# Mutating an antibody Fv against a DUF2783 domain-containing protein

A cysteine, set on a helix between an aspartate and a glutamate, was the most distinctive residue of this site on a DUF2783 domain-containing protein. Around it lay histidines, arginines, leucines and short stretches of loop.

Target: MPNPELWAAVLSQVLIHAETGCRHSALHAARLLDHLCEQEIDPQTRLLCERASQRLDLSGMRHACAA

Starting Fv: VH: DVQLKQSGSSLVQPSQSLSVTCTVSGFSLTRYRVHWVRQSPGKGLEWLGVISRNGSTEYNAAFISRLSITKDNSKSQVFFKMNSLQARDTAIYYCARLFFDTDSPKQTEYWGQGTSVTVSS VL: DIQVTQTPSSLSASLGGKVTITCKTSQDIYFLFAWYQHKPGKGPRLLIHYNTNLAPGIPSRFSGSGSGRDYSFSISNLEPEDIATYYCLQELEGDTFGGGTKLEIK

Backbone model:
Amino acid sequence: MPNPELWAAVLSQVLIHAETGCRHSALHAARLLDHLCEQEIDPQTRLLCERASQRLDLSGMRHACAA
Amino acid sequence: DVQLKQSGSSLVQPSQSLSVTCTVSGFSLTRYRVHWVRQSPGKGLEWLGVISRNGSTEYNAAFISRLSITKDNSKSQVFFKMNSLQARDTAIYYCARLFFDTDSPKQTEYWGQGTSVTVSS
Amino acid sequence: DIQVTQTPSSLSASLGGKVTITCKTSQDIYFLFAWYQHKPGKGPRLLIHYNTNLAPGIPSRFSGSGSGRDYSFSISNLEPEDIATYYCLQELEGDTFGGGTKLEIK
Repeated sequence: MPNPELWAAVLSQVLIHAETGCRHSALHAARLLDHLCEQEIDPQTRLLCERASQRLDLSGMRHACAA
Repeated sequence: DVQLKQSGSSLVQPSQSLSVTCTVSGFSLTRYRVHWVRQSPGKGLEWLGVISRNGSTEYNAAFISRLSITKDNSKSQVFFKMNSLQARDTAIYYCARLFFDTDSPKQTEYWGQGTSVTVSS
Repeated sequence: DIQVTQTPSSLSASLGGKVTITCKTSQDIYFLFAWYQHKPGKGPRLLIHYNTNLAPGIPSRFSGSGSGRDYSFSISNLEPEDIATYYCLQELEGDTFGGGTKLEIK
């Protein structure tokens, strides 16, 4: 069964990061993608999620959220 | 045949360091995260930290100043080190793969056998 | 860190009955939530993952529900083997176990 709630959460966190620069949102998106990569999904989708997670993890390290 | 096998010291003097090696088989450290959890009589289960597929780590804030998790993907080994142990750190320490897959008919989580650690005074 | 508050800390129930345990989180965790059983002398056992999904081999009398910051776990038709301590776990930012709930069956 797909996990549409997790995919929607990834999208939400990416948009918050894009709008605000919040690094916690980028890190949360990366962690959500890590959970999706551990699911039984097709290899191409997993590769794309892994690349996205890595890019989001790096982006999260560069920007801090407002305290 | 997923396995996590732990090795390391089980008797530690106060202020000394604990080192535990988790050797995994049946899966790749480049694909799955490995968590560290301890179980103590007074506090039950406590999550300590995780090392991600790319080597990034997250630590429980209560332990971050004295905890280090690293790995060697080619040796299939994860290394746990905790400094400055005190009596309250007496616990069973586990490495675990906490994999959650709704479509798998097989076991979704795997735990090491545990390393029982006693901090003597 | 994400705080997790588990209630109650202990409870007692009759064979064949139903119990409910709740966990509240300090922020939304997007269904990254699990429930574990722990018995003395044994390692933890996963019961429920991603809020509602039964782990392999876990009977359907175990269930999880909730969303946002409020999550519940129930055991129906209680059996003697269900005597254990139960923990919830959030997995969004680090991992945080709840304080545990000791279940006794009288």

All structures and effects described here came from computation, so they are plausible predictions that no measurement has verified. Antibody residues are marked heavy or light and numbered sequentially along each chain. Each variant was compared with the template, meaning the best design up to that point. The first template was the starting Fv, which the model could not place reliably on the target.

## Heavy Arg53Trp, heavy Thr102Leu and light Tyr50Leu

These mutations were predicted to leave binding about the same. They put hydrophobic side chains into CDR-H2, CDR-H3 and CDR-L2, but the Fv still had no dependable position, so there were no contacts to interpret.

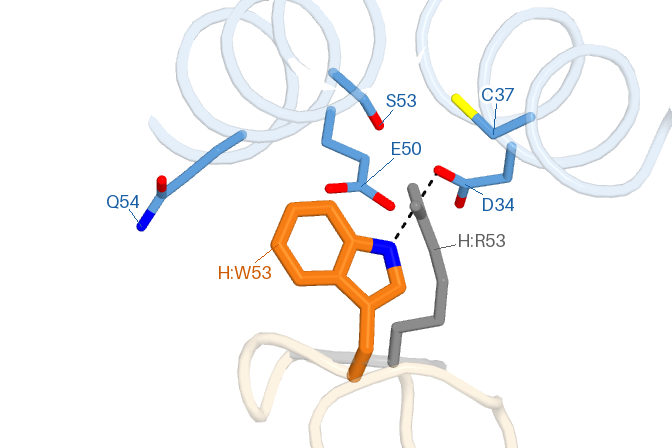
Heavy Arg53Trp near target Asp34, Cys37 and Glu50, with the old side chain gray, the new one orange and target residues blue. Dashes in these pictures mark polar contacts in a single prediction; the discussion ignores those that don't recur across predictions.

## Heavy Arg31Glu, Asn54Pro and Thr102Ser

Predicted binding hardly moved with this set. A charge reversal in CDR-H1, a rigid proline in CDR-H2 and a smaller hydroxyl side chain in CDR-H3 left the docking unresolved.

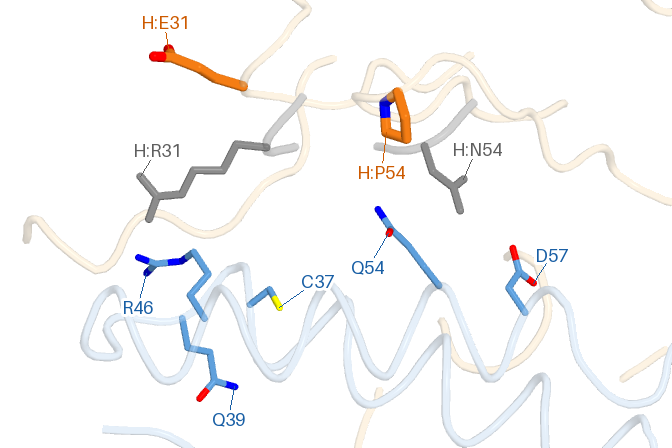
Heavy Arg31Glu and Asn54Pro with target Cys37, Gln39, Arg46, Gln54 and Asp57.

## Heavy Asp101His and Ser104Met

This CDR-H3 pair made no appreciable difference to predicted binding. The variant could be placed, but heavy His101 only grazed target Cys37, Glu38 and Arg46, and heavy Met104 found no lasting partner. It was not kept.

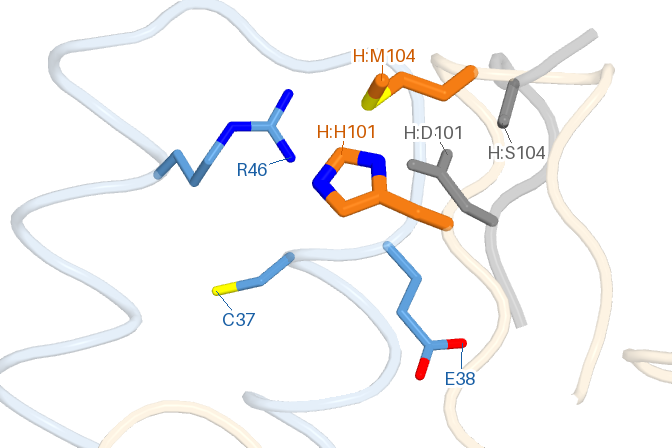
Heavy Asp101His and Ser104Met with target Cys37, Glu38 and Arg46, the old binder overlaid on the new pose.

## Light Glu93Asp

The model rated this mutation neutral for binding. It shortened a CDR-L3 side chain while keeping its charge, and the placement stayed uncertain.

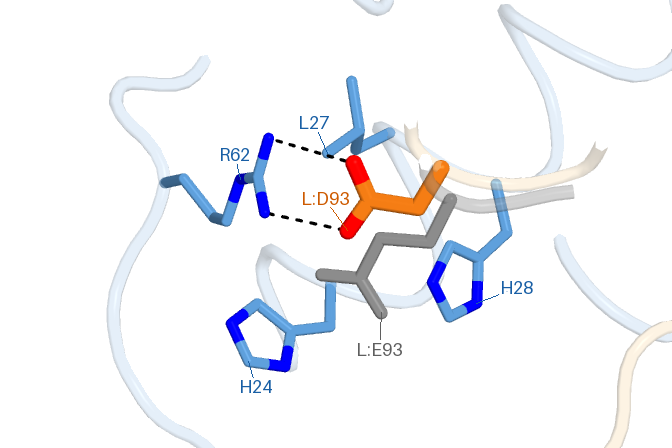
Light Glu93Asp with target His24, Leu27, His28 and Arg62.

## Heavy Asn54Thr and Asp103Met

Binding was predicted to stay much as it was. Exchanging a polar residue in CDR-H2 and removing an acid from CDR-H3 gave no settled pose, and the starting Fv remained the template.

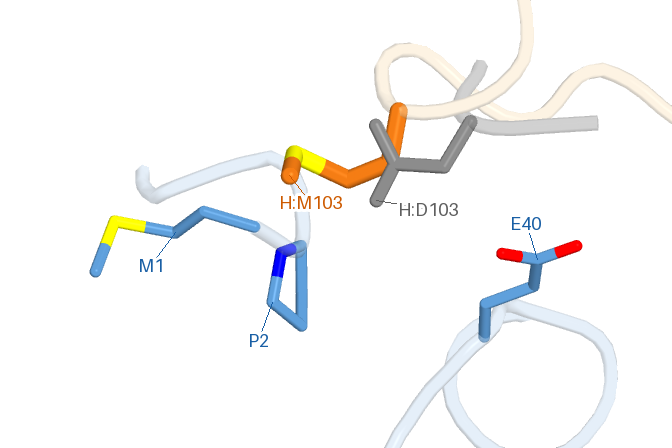
Heavy Asp103Met with target Met1, Pro2 and Glu40.

## Heavy Tyr32Phe, light Phe31Leu and light Glu91Asp

Together these were predicted to improve binding, and the variant became the template. The Fv now had a defined position. Heavy Phe32 in CDR-H1 lay against target Glu38, while light Leu31 in CDR-L1 rested on target Asn3, Glu5 and Leu6.

Light Asp91 in CDR-L3 formed a salt bridge and a backbone hydrogen bond with target Arg31, and also hydrogen-bonded to target His35. A short carboxylate plausibly suited those neighbors, as leucine suited target Leu6, but no single mutation could be credited.

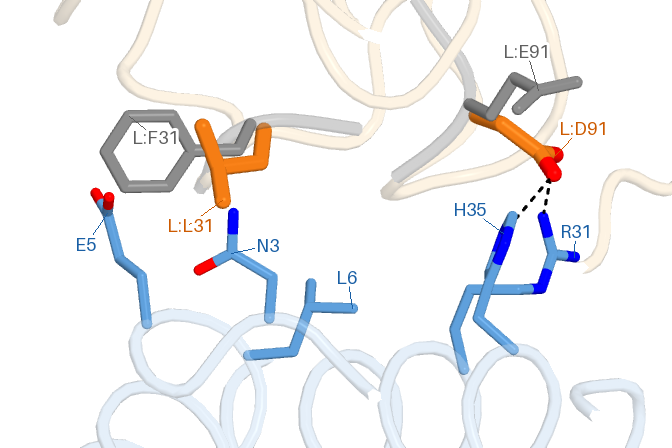
Light Phe31Leu and Glu91Asp with target Asn3, Glu5, Leu6, Arg31 and His35.

## Heavy Glu58Tyr

This mutation was predicted to impair binding. In the template, heavy Glu58 of CDR-H2 made a salt bridge with target Arg31. Tyrosine could not supply that negative charge, which may be why the Fv lost its defined position.

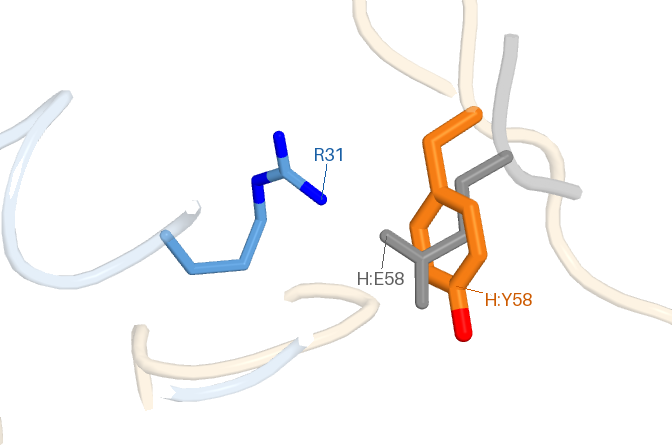
Heavy Glu58Tyr with target Arg31.

## Heavy Ser56Thr

Adding this methyl group had little predicted effect on binding. Heavy Ser56 in CDR-H2 had hydrogen-bonded to target Asp57, whereas threonine merely brushed Asp57 and Met61. The bond appeared dispensable, though serine stayed in the template.

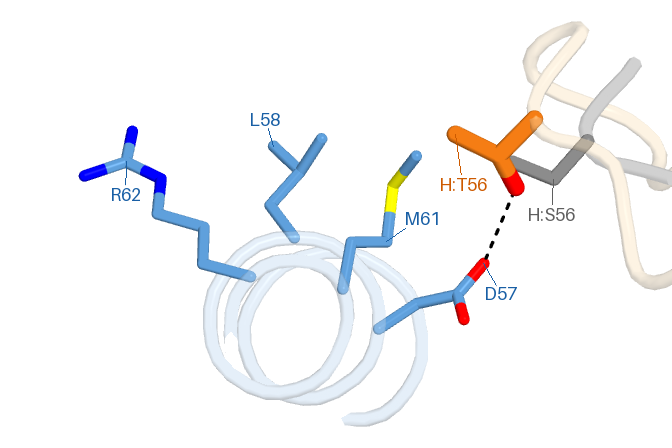
Heavy Ser56Thr with target Asp57, Leu58, Met61 and Arg62.

## Heavy Glu58Leu

Leucine here was also expected to impair binding. The salt bridge to target Arg31 disappeared, along with any reliable pose. Since aromatic and aliphatic replacements fared alike, the missing charge seemed the likeliest cause.

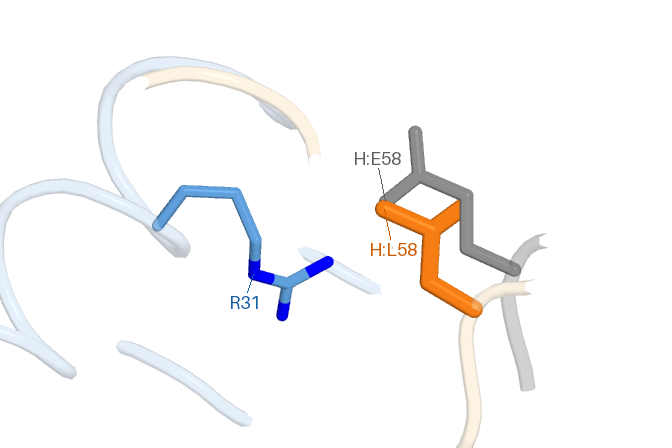
Heavy Glu58Leu with target Arg31.

## Heavy Phe32Tyr and Asp101Ser

The pair left predicted binding essentially level and was not carried forward. Restoring heavy Tyr32 loosened the contact with target Glu38. Heavy Asp101 had sat close to the like-charged target Glu40, and serine removed that pairing without finding a steady partner.

Elsewhere, light Leu32 gained packing against target Leu6 and light Asp91 gained a backbone hydrogen bond with target His35, while light Tyr50 lost its packing against His35. Gains and losses may have cancelled.

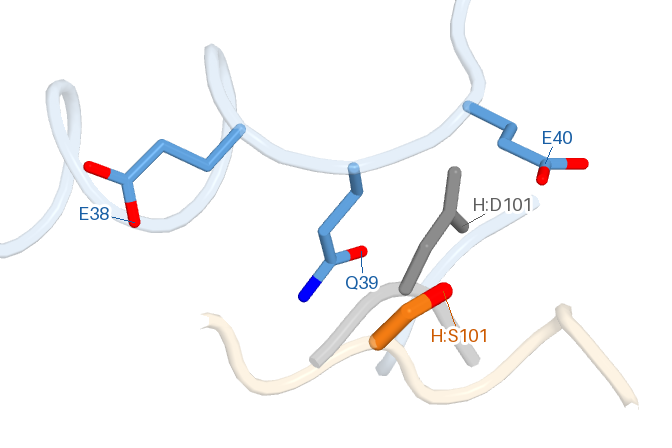
Heavy Asp101Ser with target Glu38, Gln39 and Glu40.

## Heavy Arg33Ile and light Glu93Thr

These mutations were predicted to impair binding severely. Heavy Arg33 in CDR-H1 had held target Glu38 through a salt bridge and a backbone hydrogen bond, despite lying near the positive target Arg31. Light Glu93 had hydrogen-bonded to target His24 and His28. With both replaced, the model could no longer place the Fv, and either loss could have contributed.

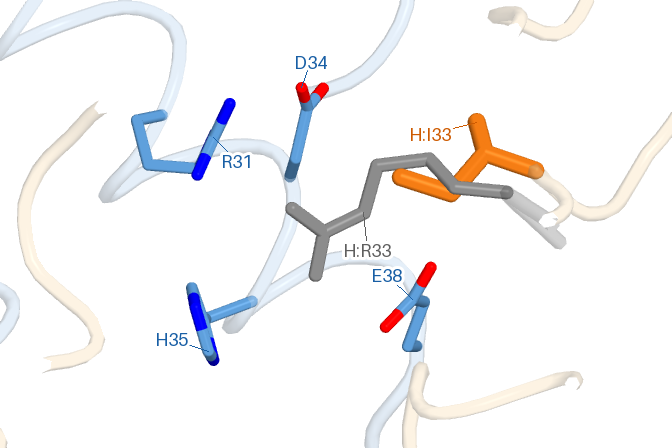
Heavy Arg33Ile with target Arg31, Asp34, His35 and Glu38, the variant overlaid on the earlier design's pose.

## Heavy Asp101Ser and Asp103Ser

Removing these CDR-H3 acids produced no clear change in predicted binding, so the template stood. Heavy Ser101 avoided the like-charge pairing with target Glu40 but only skimmed Gln39. Heavy Ser103 gave up the aspartate's contact with target Met1.

Heavy Thr102 picked up a hydrogen bond to target Gln39, and light Tyr30 and Leu32 settled against target Leu32 and Leu6, respectively. Light Tyr50 again lost its packing against target His35.

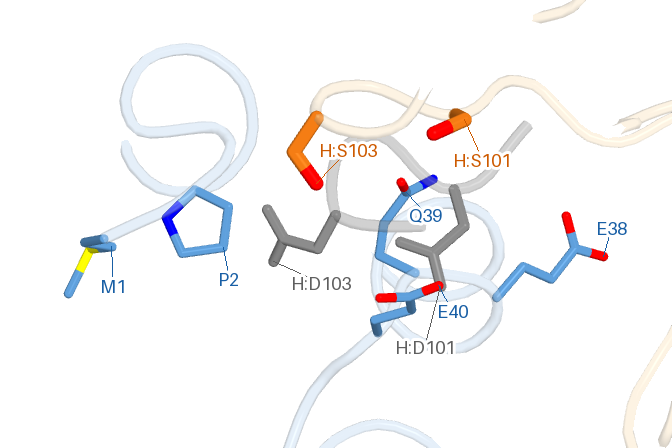
Heavy Asp101Ser and Asp103Ser with target Met1, Pro2, Glu38, Gln39 and Glu40.

## Heavy Arg33Tyr

On its own, this mutation was predicted to impair binding. The salt bridge to target Glu38 was gone, and the pose became uncertain. Neither tyrosine nor isoleucine carries a positive charge, suggesting that pairing with Glu38 outweighed any repulsion from target Arg31.

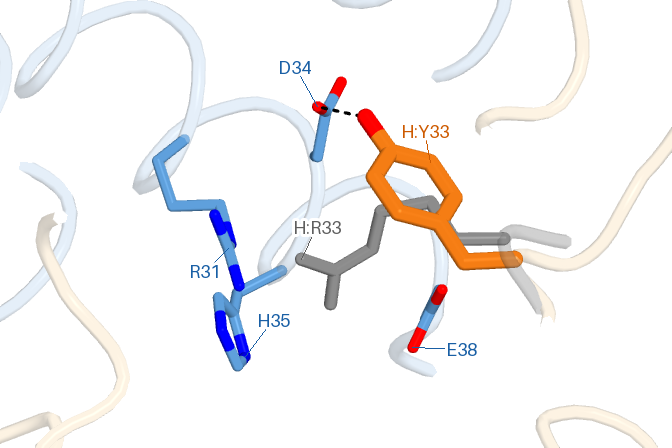
Heavy Arg33Tyr with target Arg31, Asp34, His35 and Glu38.

## Light Tyr30Thr

The prediction was that this mutation improved binding, making the variant the new template. Light Tyr30 in CDR-L1 had lain against target Ala9 and Gln13 and hydrogen-bonded to Gln13. Threonine made only glancing contact with those residues and target Leu32. The contacts did not explain the gain, although a smaller side chain may have let the loop sit more comfortably.

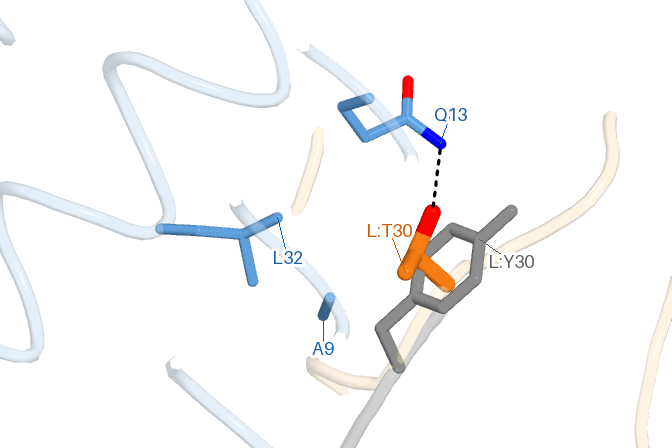
Light Tyr30Thr with target Ala9, Gln13 and Leu32.

## Heavy Thr102Leu and light Asn51Asp

This combination was predicted to improve binding, and both mutations were kept. Heavy Thr102 had scarcely reached target Asn3, whereas Leu102 made a backbone hydrogen bond with it. Light position 51 in CDR-L2 had no stable target contact before or after.

Heavy Asp103 gained packing against target Pro2 and a hydrogen bond to the Asn3 backbone. Light Gln27 came to rest on target His24, while light Glu93 lost its bonds to His24 and His28. The new contacts hinted at a better-seated CDR-H3, but the mutations were not separated, and Thr102Leu had earlier been part of a neutral variant.

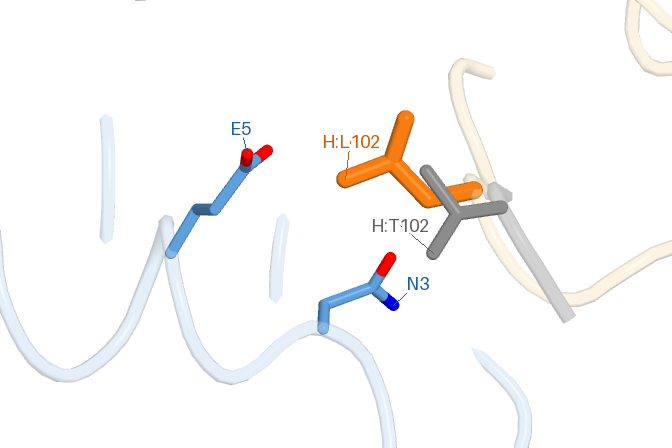
Heavy Thr102Leu with target Asn3 and Glu5.

## Heavy Asp101Ser

Made alone on this template, the mutation was predicted to improve binding and was retained. Heavy Asp101 had hydrogen-bonded to target Asn3 and leaned on Gln39, while serine hydrogen-bonded to Gln39 instead. Heavy Asp103 lost its bond to the Asn3 backbone and lay against target Glu40, and light Leu31 gained contact with target Leu32.

A small, neutral hydroxyl probably suited the target's acidic Glu38-Gln39-Glu40 stretch. The same mutation had brought no net gain in earlier combinations, so its benefit apparently depended on the surrounding sequence.

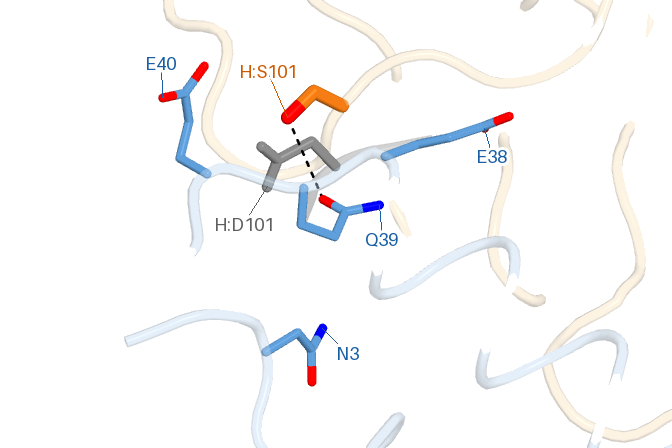
Heavy Asp101Ser with target Asn3, Glu38, Gln39 and Glu40.

## What the target wanted from a binder

That last variant was the best overall, with a confidently modelled interface and far better predicted binding than the start. It carried heavy Tyr32Phe, Asp101Ser and Thr102Leu, plus light Tyr30Thr, Phe31Leu, Asn51Asp and Glu91Asp.

Final Fv: VH: DVQLKQSGSSLVQPSQSLSVTCTVSGFSLTRFRVHWVRQSPGKGLEWLGVISRNGSTEYNAAFISRLSITKDNSKSQVFFKMNSLQARDTAIYYCARLFFSLDSPKQTEYWGQGTSVTVSS VL: DIQVTQTPSSLSASLGGKVTITCKTSQDITLLFAWYQHKPGKGPRLLIHYDTNLAPGIPSRFSGSGSGRDYSFSISNLEPEDIATYYCLQDLEGDTFGGGTKLEIK

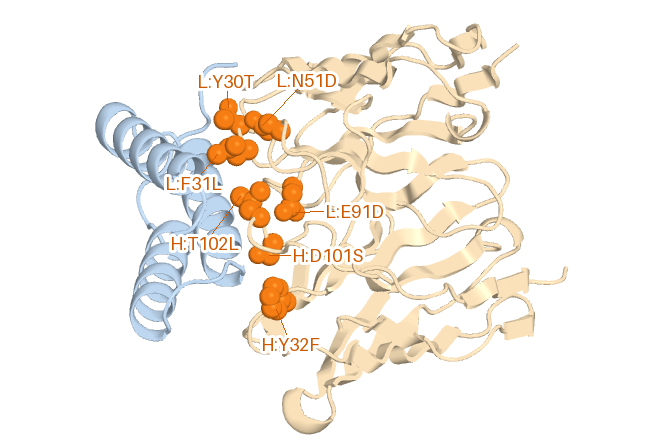
The final complex, with the target pale blue, the binder pale orange and side chains that differ from the start as orange spheres.

The predictions favored positive heavy-chain residues facing the target's acids. Heavy Arg33 paired with Glu38, and heavy Arg53 bridged Asp34 and Glu50 while lying against Cys37. They also favored a small, neutral heavy Ser101 at target Gln39, with heavy Leu102 beside Asn3.

Target His35 was a hub, meeting the aromatic heavy Phe99 and light Tyr50 and hydrogen-bonding with heavy Arg33, light Tyr50 and light Asp91. Leucines at light 31, 32 and 92 covered target Leu6, Leu32 and His28. Those roles were read from the modelled contacts, while the preference for threonine over tyrosine at light 30 came from a single mutation.

The changes to avoid, according to the predictions, were uncharged, hydrophobic replacements for heavy Arg33 or heavy Glu58, although the Glu58 salt bridge seen earlier was not among the final contacts.